The target is FliL from Aeromonadales, a protein associated with the bacterial flagellar motor.

Target sequence: MFRLLAFCLLLAASGPLSAQEEAAEPAGPIYYTMTPDIITNYQHSGQNLGYVRVAVDLMLERPEQLPLVENNMPLLRDALNDLLAEKNRQEIRSLPARTALADEGRQRLNDLLLQEAGQTPIRRLLFTKFLYQ

The site spans a set of strands and a neighbouring helix, and a helical minibinder of 94 residues lies across both.

Starting binder: MDEVEEIAEQVQELKSKLREATEEDGDPDDDYFIYRQILVFARELIEEVRELMESGEVSEEERKMAEEMYELLEEMKEELEARLEELEEEIARR

Predicted complex (target, then binder):
Amino acid sequence: MFRLLAFCLLLAASGPLSAQEEAAEPAGPIYYTMTPDIITNYQHSGQNLGYVRVAVDLMLERPEQLPLVENNMPLLRDALNDLLAEKNRQEIRSLPARTALADEGRQRLNDLLLQEAGQTPIRRLLFTKFLYQ
Amino acid sequence: MDEVEEIAEQVQELKSKLREATEEDGDPDDDYFIYRQILVFARELIEEVRELMESGEVSEEERKMAEEMYELLEEMKEELEARLEELEEEIARR
Repeated sequence: MFRLLAFCLLLAASGPLSAQEEAAEPAGPIYYTMTPDIITNYQHSGQNLGYVRVAVDLMLERPEQLPLVENNMPLLRDALNDLLAEKNRQEIRSLPARTALADEGRQRLNDLLLQEAGQTPIRRLLFTKFLYQ
Repeated sequence: MDEVEEIAEQVQELKSKLREATEEDGDPDDDYFIYRQILVFARELIEEVRELMESGEVSEEERKMAEEMYELLEEMKEELEARLEELEEEIARR
């Protein structure tokens, strides 16, 4: 009981000039496009087969979290490179597989941002382009 | 023939996902994400079907199947684009 009240007070104190719990606004989430596209090598049995170009949109919970994502963009892009390098073409061709990959990406990026800044701002991750070259 | 069947399975999955999304009552922001996701796949499948029809290496039966899939995908795309415009207006009014 007492710890729950302290938790609520901590949230109120984090913004002293705007200490409203139901603070105005639900500007609603925003989309942020990762630019430029992510380009990474893909391999089969240790051989480079070419490149994949991926376009990514992030849905952020609140607009004020945008600087957190922008300030950490190299870290986030590197994590997505690693994730994409773990998959082959067959693993990501279907809608269910692409959906699962996107959720894994969201989780990894939020884990990194939790470690860096104590926040998990990414509500959704969407692949808007997947092109093998 | 296997390529046409693979695409047809993806078209059926997309159609099923669209039906689920229209039947669920959701947050406009989440609905916007879901419809965008479906639209991305619809556009990818449209391009795959178009390439199949243009290849010139498909049988008449395969071409007819591809034409039917193309029409279905274009209808889904138009429905998705209309829903997305509505959601964008709703979100912008907040």

The binder's second helix covers the target's strands at Tyr31, Met59 and Leu126, with charged contacts at Asp57, Arg123 and Arg124. Its first and second helices together meet the target stretch from Arg93 to Thr99. All structures and binding effects described here are computed predictions, not measurements. Each mutant alters the current lead, the best binder so far.

What do D29H, F41N and E44G, all in the second helix, do to the starting binder?

Result: They are predicted to weaken binding greatly. Originally, binder Asp29 rests against target Pro29 and Met59, Phe41 covers target Ser94, Leu95 and Arg98, and Glu44 pairs with that arginine. The mutant cannot be placed reliably, perhaps because it loses a ring and a nearby charge together.

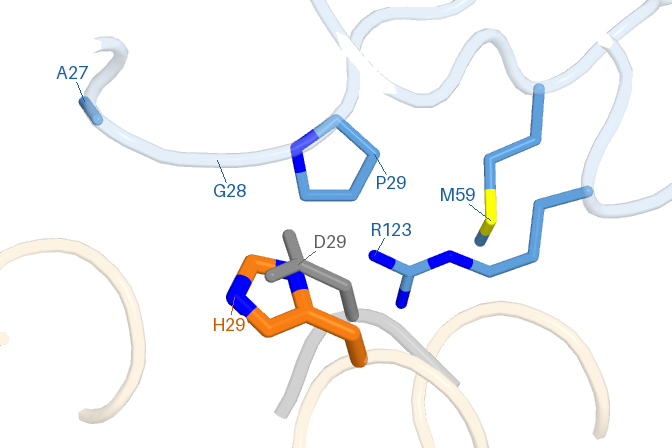
D29H is shown near target Pro29, Met59 and Arg123, with the old side chain gray, the new one orange and target residues blue. In every panel, a dashed line is a polar contact in that particular model; some don't hold up in repeat predictions, and the text doesn't count them.

What about D29E, R36Y and E44N in the same helix?

Result: This mutant is a poorer predicted binder. The pose shifts, and binder Glu29 takes over from Asp27 in pairing with target Arg123. Binder Tyr36 still meets target Leu126 but loses the salt bridge to Asp57, while binder Asn44 only grazes target Arg98. The missing charge pairs may explain the decline.

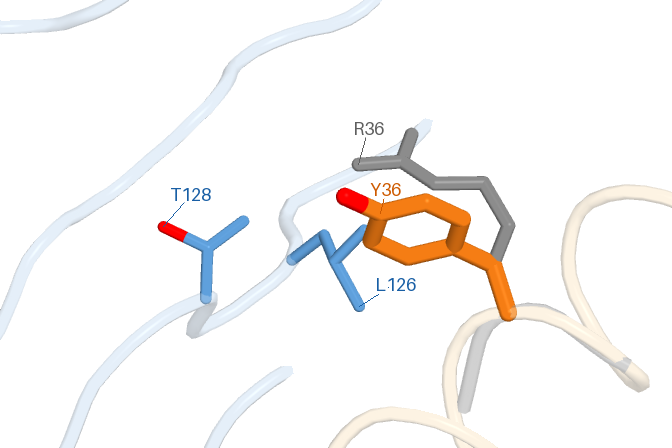
R36Y is shown near target Leu126 and Thr128, with the old binder laid onto the new pose.

How does the binder fare with F33W and E44D, also in the second helix?

Result: It is predicted to bind more tightly and becomes the current lead. Binder Trp33 keeps phenylalanine's contacts with target Tyr31, Met59, Arg124 and Leu126, and also reaches Asp57 and Leu58. Binder Asp44 preserves the salt bridge to target Arg98. The larger ring plausibly covers the strands better, although neither substitution is tested alone.

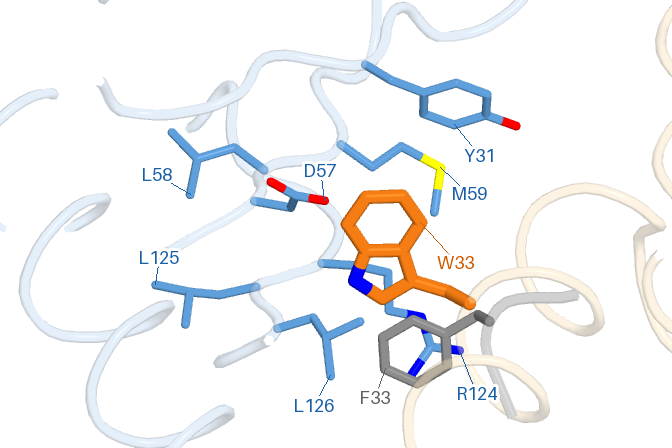
F33W is shown among target Tyr31, Asp57, Leu58, Met59, Arg124 and Leu126.

What follows from E6D in the first helix, D27T in the following loop and R94Y at the binder's tail?

Result: Binding is predicted to be much weaker. Binder Asp6 keeps the pairing with target Arg93, but Thr27 loses the one with target Arg123, and Tyr94 gives up a faint contact with target Pro29. Binder Asp29 and Asp30 also lose some packing, so the loop's acid may help seat this end of the second helix.

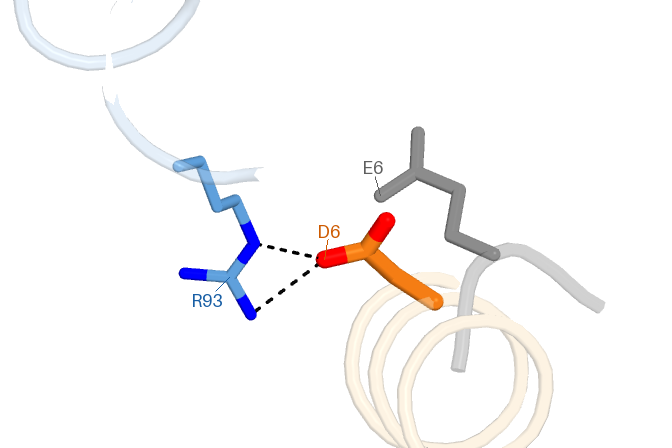
E6D is shown beside target Arg93.

What happens with L14K and K17R in the first helix, plus D27E in the loop?

Result: The set is predicted to be very damaging, and no dependable complex emerges. In the current lead, binder Lys17 lies against target Leu95, Leu14 brushes it, and Asp27 pairs with target Arg123. A new charge near that hydrophobic leucine may be unfavorable, but there are no new contacts to confirm this.

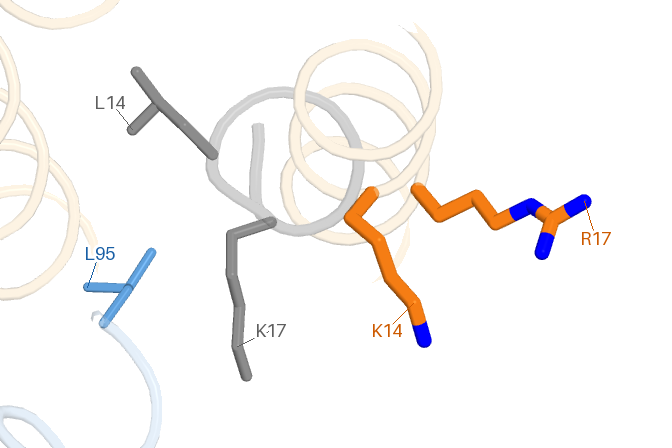
L14K and K17R are shown near target Leu95, with the mutant laid onto the earlier pose.

How does E6D combine with R36Y and F41W in the second helix?

Result: The mutant is predicted to bind far more weakly. Binder Asp6 still pairs with target Arg93, but Tyr36 again forfeits the bridge to target Asp57. Binder Trp41 holds target Leu95 without phenylalanine's contacts to Ser94 and Arg98. Both the lost charge and a poorly fitting ring could contribute.

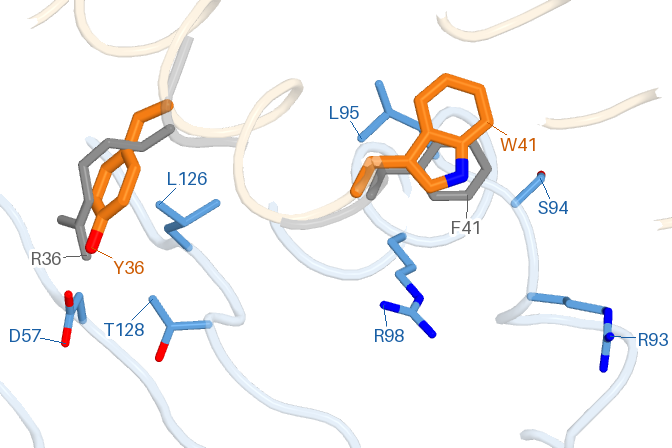
F41W and R36Y are shown with target Asp57, Ser94, Leu95, Arg98 and Leu126.

What if three glutamates in the first two helices are replaced, through E6Q, E13M and E48Q?

Result: This is predicted to weaken binding. Binder Glu6 and Glu48 both form salt bridges with target Arg93, and neither glutamine keeps a lasting contact. Binder Met13 meets target Pro96 just as glutamate does, which suggests that the cost lies in neutralizing the other two acids.

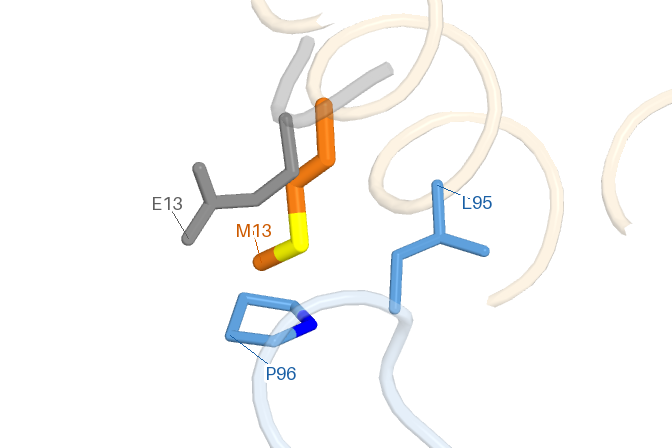
E13M is shown beside target Leu95 and Pro96.

What do E13I, Q37K and D44E do in those same helices?

Result: They give a poorer predicted binder. Binder Ile13 stays on target Pro96, and Glu44 stays paired with target Arg98. Binder Lys37 keeps target Leu126, adds Leu95 and hydrogen-bonds to Thr99. Although binder Asp30 loses packing against target Arg124, the contacts do not clearly explain the decline.

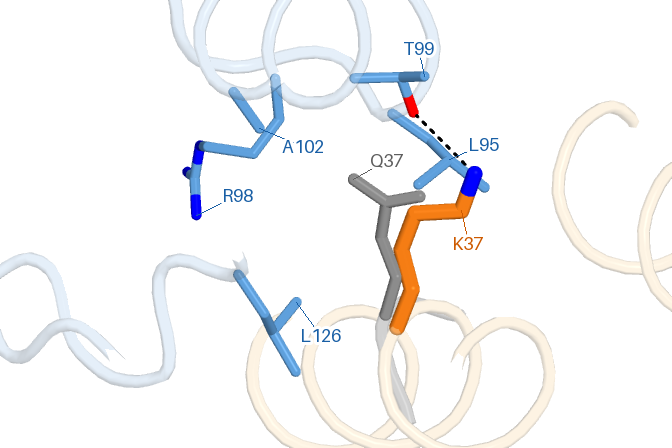
Q37K is shown with target Leu95, Arg98, Thr99 and Leu126.

What comes of Q10N in the first helix, I34D in the second and R94Q at the tail?

Result: They are predicted to strengthen binding, and all three are carried forward. Binder Ile34 only skims target Arg124, whereas Asp34 forms a salt bridge with it, and binder Asp30 trades packing for a backbone hydrogen bond to the same arginine. Binder positions 10 and 94 remain marginal, so the new charge pair is the likeliest contributor, though it is not isolated.

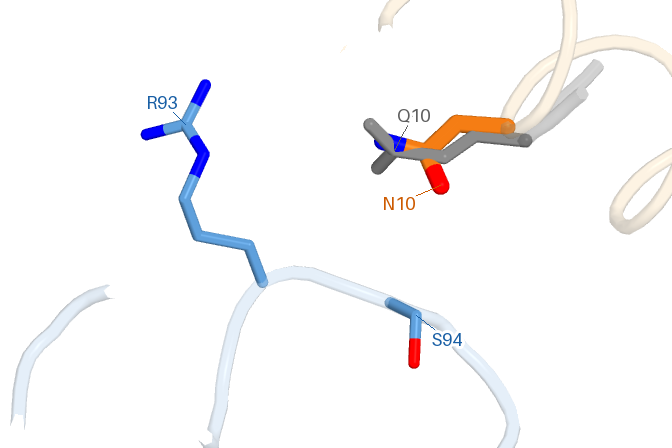
Q10N is shown near target Arg93 and Ser94.

How does the second helix respond to Y32K, F41Y and D44V?

Result: The mutant is a much poorer predicted binder. Binder Lys32 largely loses the ring's contact with target Tyr31, and Val44 cannot form the salt bridge to target Arg98. Binder Tyr41 keeps target Leu95 and exchanges contacts with Ser94 and Arg98 for a hydrogen bond to Thr99. The losses probably outweigh that bond.

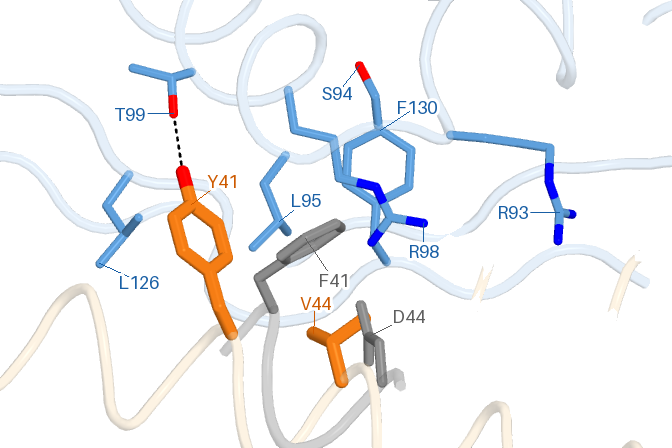
F41Y and D44V are shown with target Leu95, Arg98 and Thr99.

And how does it respond to D29H, Q37T and F41K?

Result: Predicted binding is far weaker, with no trustworthy placement on the target. The current lead uses Asp29 against target Pro29, Tyr31 and Met59, and Gln37 against target Thr99 and Leu126. As with F41N, a polar side chain replaces the ring over target Leu95, suggesting that this spot needs hydrophobic cover.

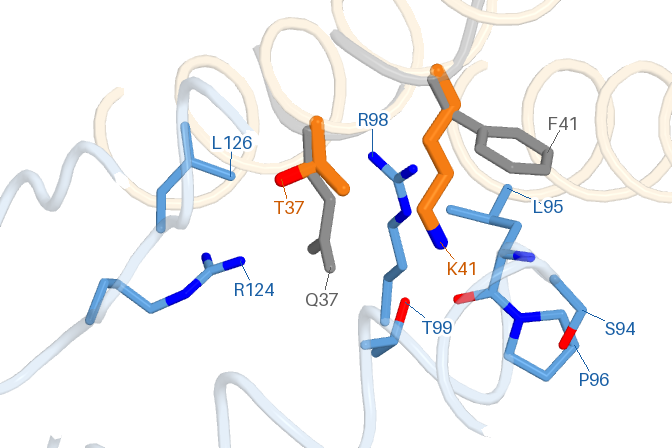
Q37T and F41K are shown near target Leu95, Thr99 and Leu126, with the mutant laid onto the earlier pose.

What is the effect of E13D in the first helix, with E60P and A66L in the third?

Result: Predicted binding is about the same, and the current lead stays. The shorter binder Asp13 only brushes target Leu95 and Pro96, so glutamate's closer contact with the proline seems to matter little. Binder positions 60 and 66 make no lasting target contact before or after.

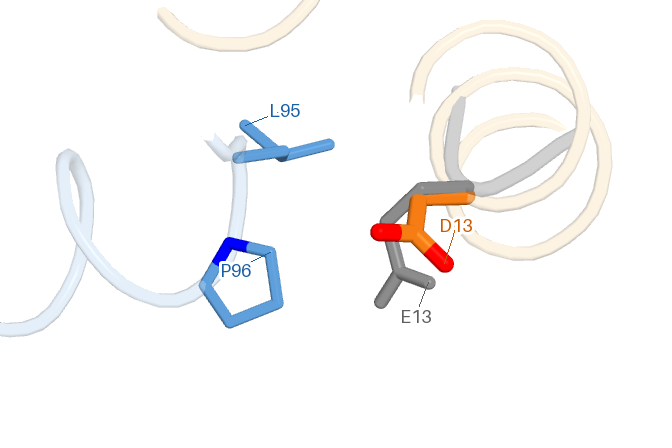
E13D is shown beside target Leu95 and Pro96.

What happens when E13F in the first helix joins D29H and F41Y in the second?

Result: The mutant is predicted to bind more tightly and becomes the current lead. Binder Phe13 adds target Leu95 to its Pro96 contact, and binder His29 adds packing against target Tyr31. Binder Tyr41 keeps target Leu95 and hydrogen-bonds to both the side chain and backbone of Thr99, while binder Gln37 loses its bond there. Binder Asn10 and Leu45 also close on the leucine as Lys17 leaves it.

Better burial of target Leu95 may underlie the gain. D29H and F41Y each appear earlier in much poorer predicted binders, so a group's outcome is no verdict on each member.

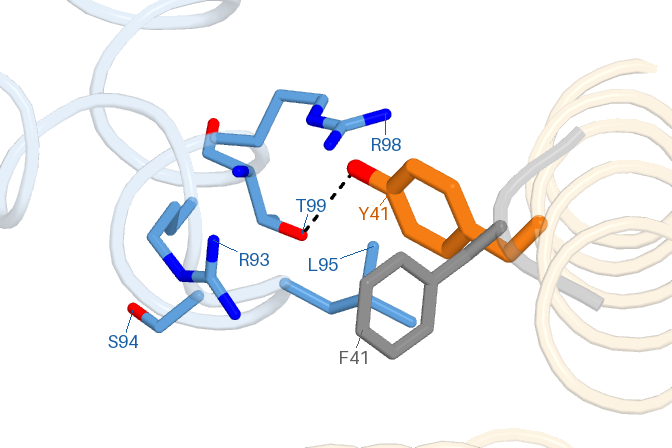
F41Y is shown with target Ser94, Leu95, Arg98 and Thr99.

What do G26A in the loop and I46M in the second helix do?

Result: They are predicted to be tolerated, with no real change, and are not kept. Neither position engages the target steadily with either side chain.

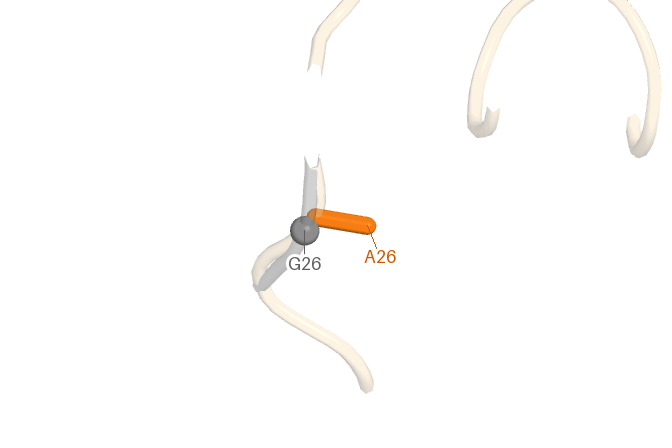
G26A is shown, with no target residue close enough to draw.

How about T22L in the first helix, with Y32W and Q37T in the second?

Result: The mutant is predicted to bind about as well as the current lead, which stays. Binder Trp32 retains target Tyr31, Thr37 retains target Leu126, and position 22 remains off the interface. Some neighbouring contacts rearrange, but both contact positions appear to allow a change in size.

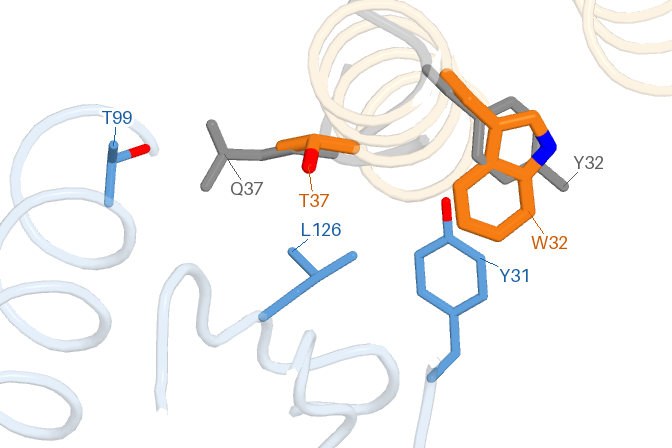
Q37T and Y32W are shown with target Tyr31, Thr99 and Leu126.

What follows from G26A, D31A and R63A, in the loop, second helix and third helix respectively?

Result: Predicted binding is essentially unchanged, and the alanines are not adopted. These binder positions have no persistent target partner before or after, which probably explains the indifference.

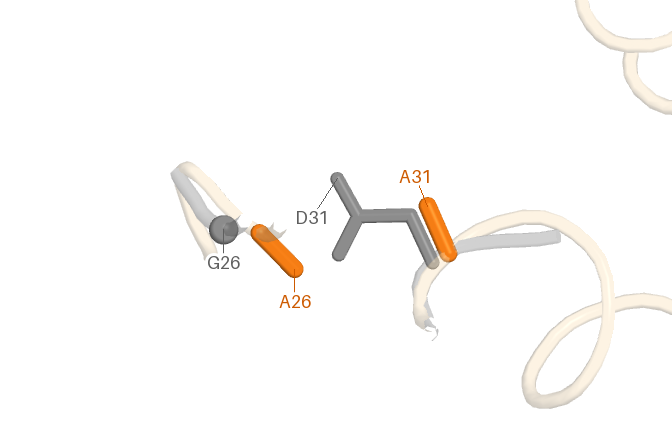
G26A and D31A are shown, with no target residue near enough to draw.

What do Y32L, R36E and Q37L do in the second helix?

Result: They are predicted to weaken binding. The leucines preserve contacts with target Tyr31 and Leu126, but binder Glu36 loses the salt bridge to target Asp57 and most of its contact with Leu126. Placing one acid near another is a plausible cause, in keeping with the poorer predictions for both mutants containing R36Y, which also lose that bridge.

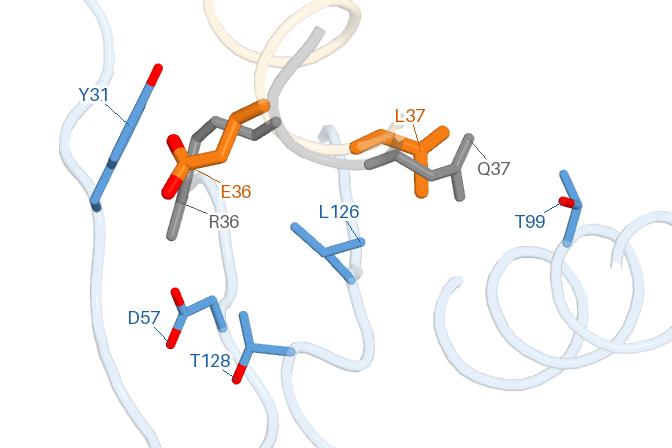
R36E and Q37L are shown with target Asp57, Thr99 and Leu126.

The best design overall carries Q10N, E13F, D29H, F33W, I34D, F41Y, E44D and R94Q. It is a far better predicted binder than the start, with a confidently modelled interface.

Final binder: MDEVEEIAENVQFLKSKLREATEEDGDPHDDYWDYRQILVYARDLIEEVRELMESGEVSEEERKMAEEMYELLEEMKEELEARLEELEEEIARQ

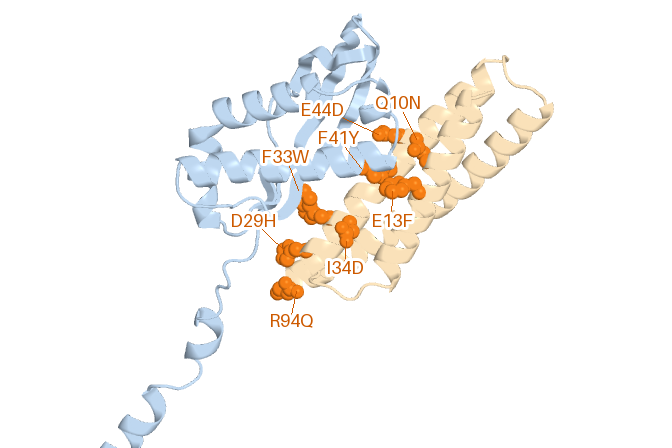
The whole final complex is shown with the target pale blue, the binder pale orange and side chains that differ from the start as orange spheres.

The predictions favor aromatic cover over two hydrophobic patches, although the role of each position is inferred from grouped substitutions. On the target's strands, binder Trp33 spans Tyr31, Met59 and Leu126, supported by the binder's His29, Tyr32, Gln37 and Val40. Around target Leu95, the favored arrangement is binder Phe13 and Tyr41 with Asn10 and Leu45, the tyrosine also hydrogen-bonding to target Thr99.

Around these patches, the predictions favor complementary charges: binder acids at 27, 30 and 34 for target Arg123 and Arg124, at 44 for target Arg98, and at 6 and possibly 48 for target Arg93, plus binder Arg36 for target Asp57. Binder positions 32 and 37 allow some variety, and substitutions away from the interface offer little. The changes to avoid, on these predictions, are neutralizing the paired acids, replacing Arg36, and putting asparagine, lysine or possibly tryptophan at binder position 41.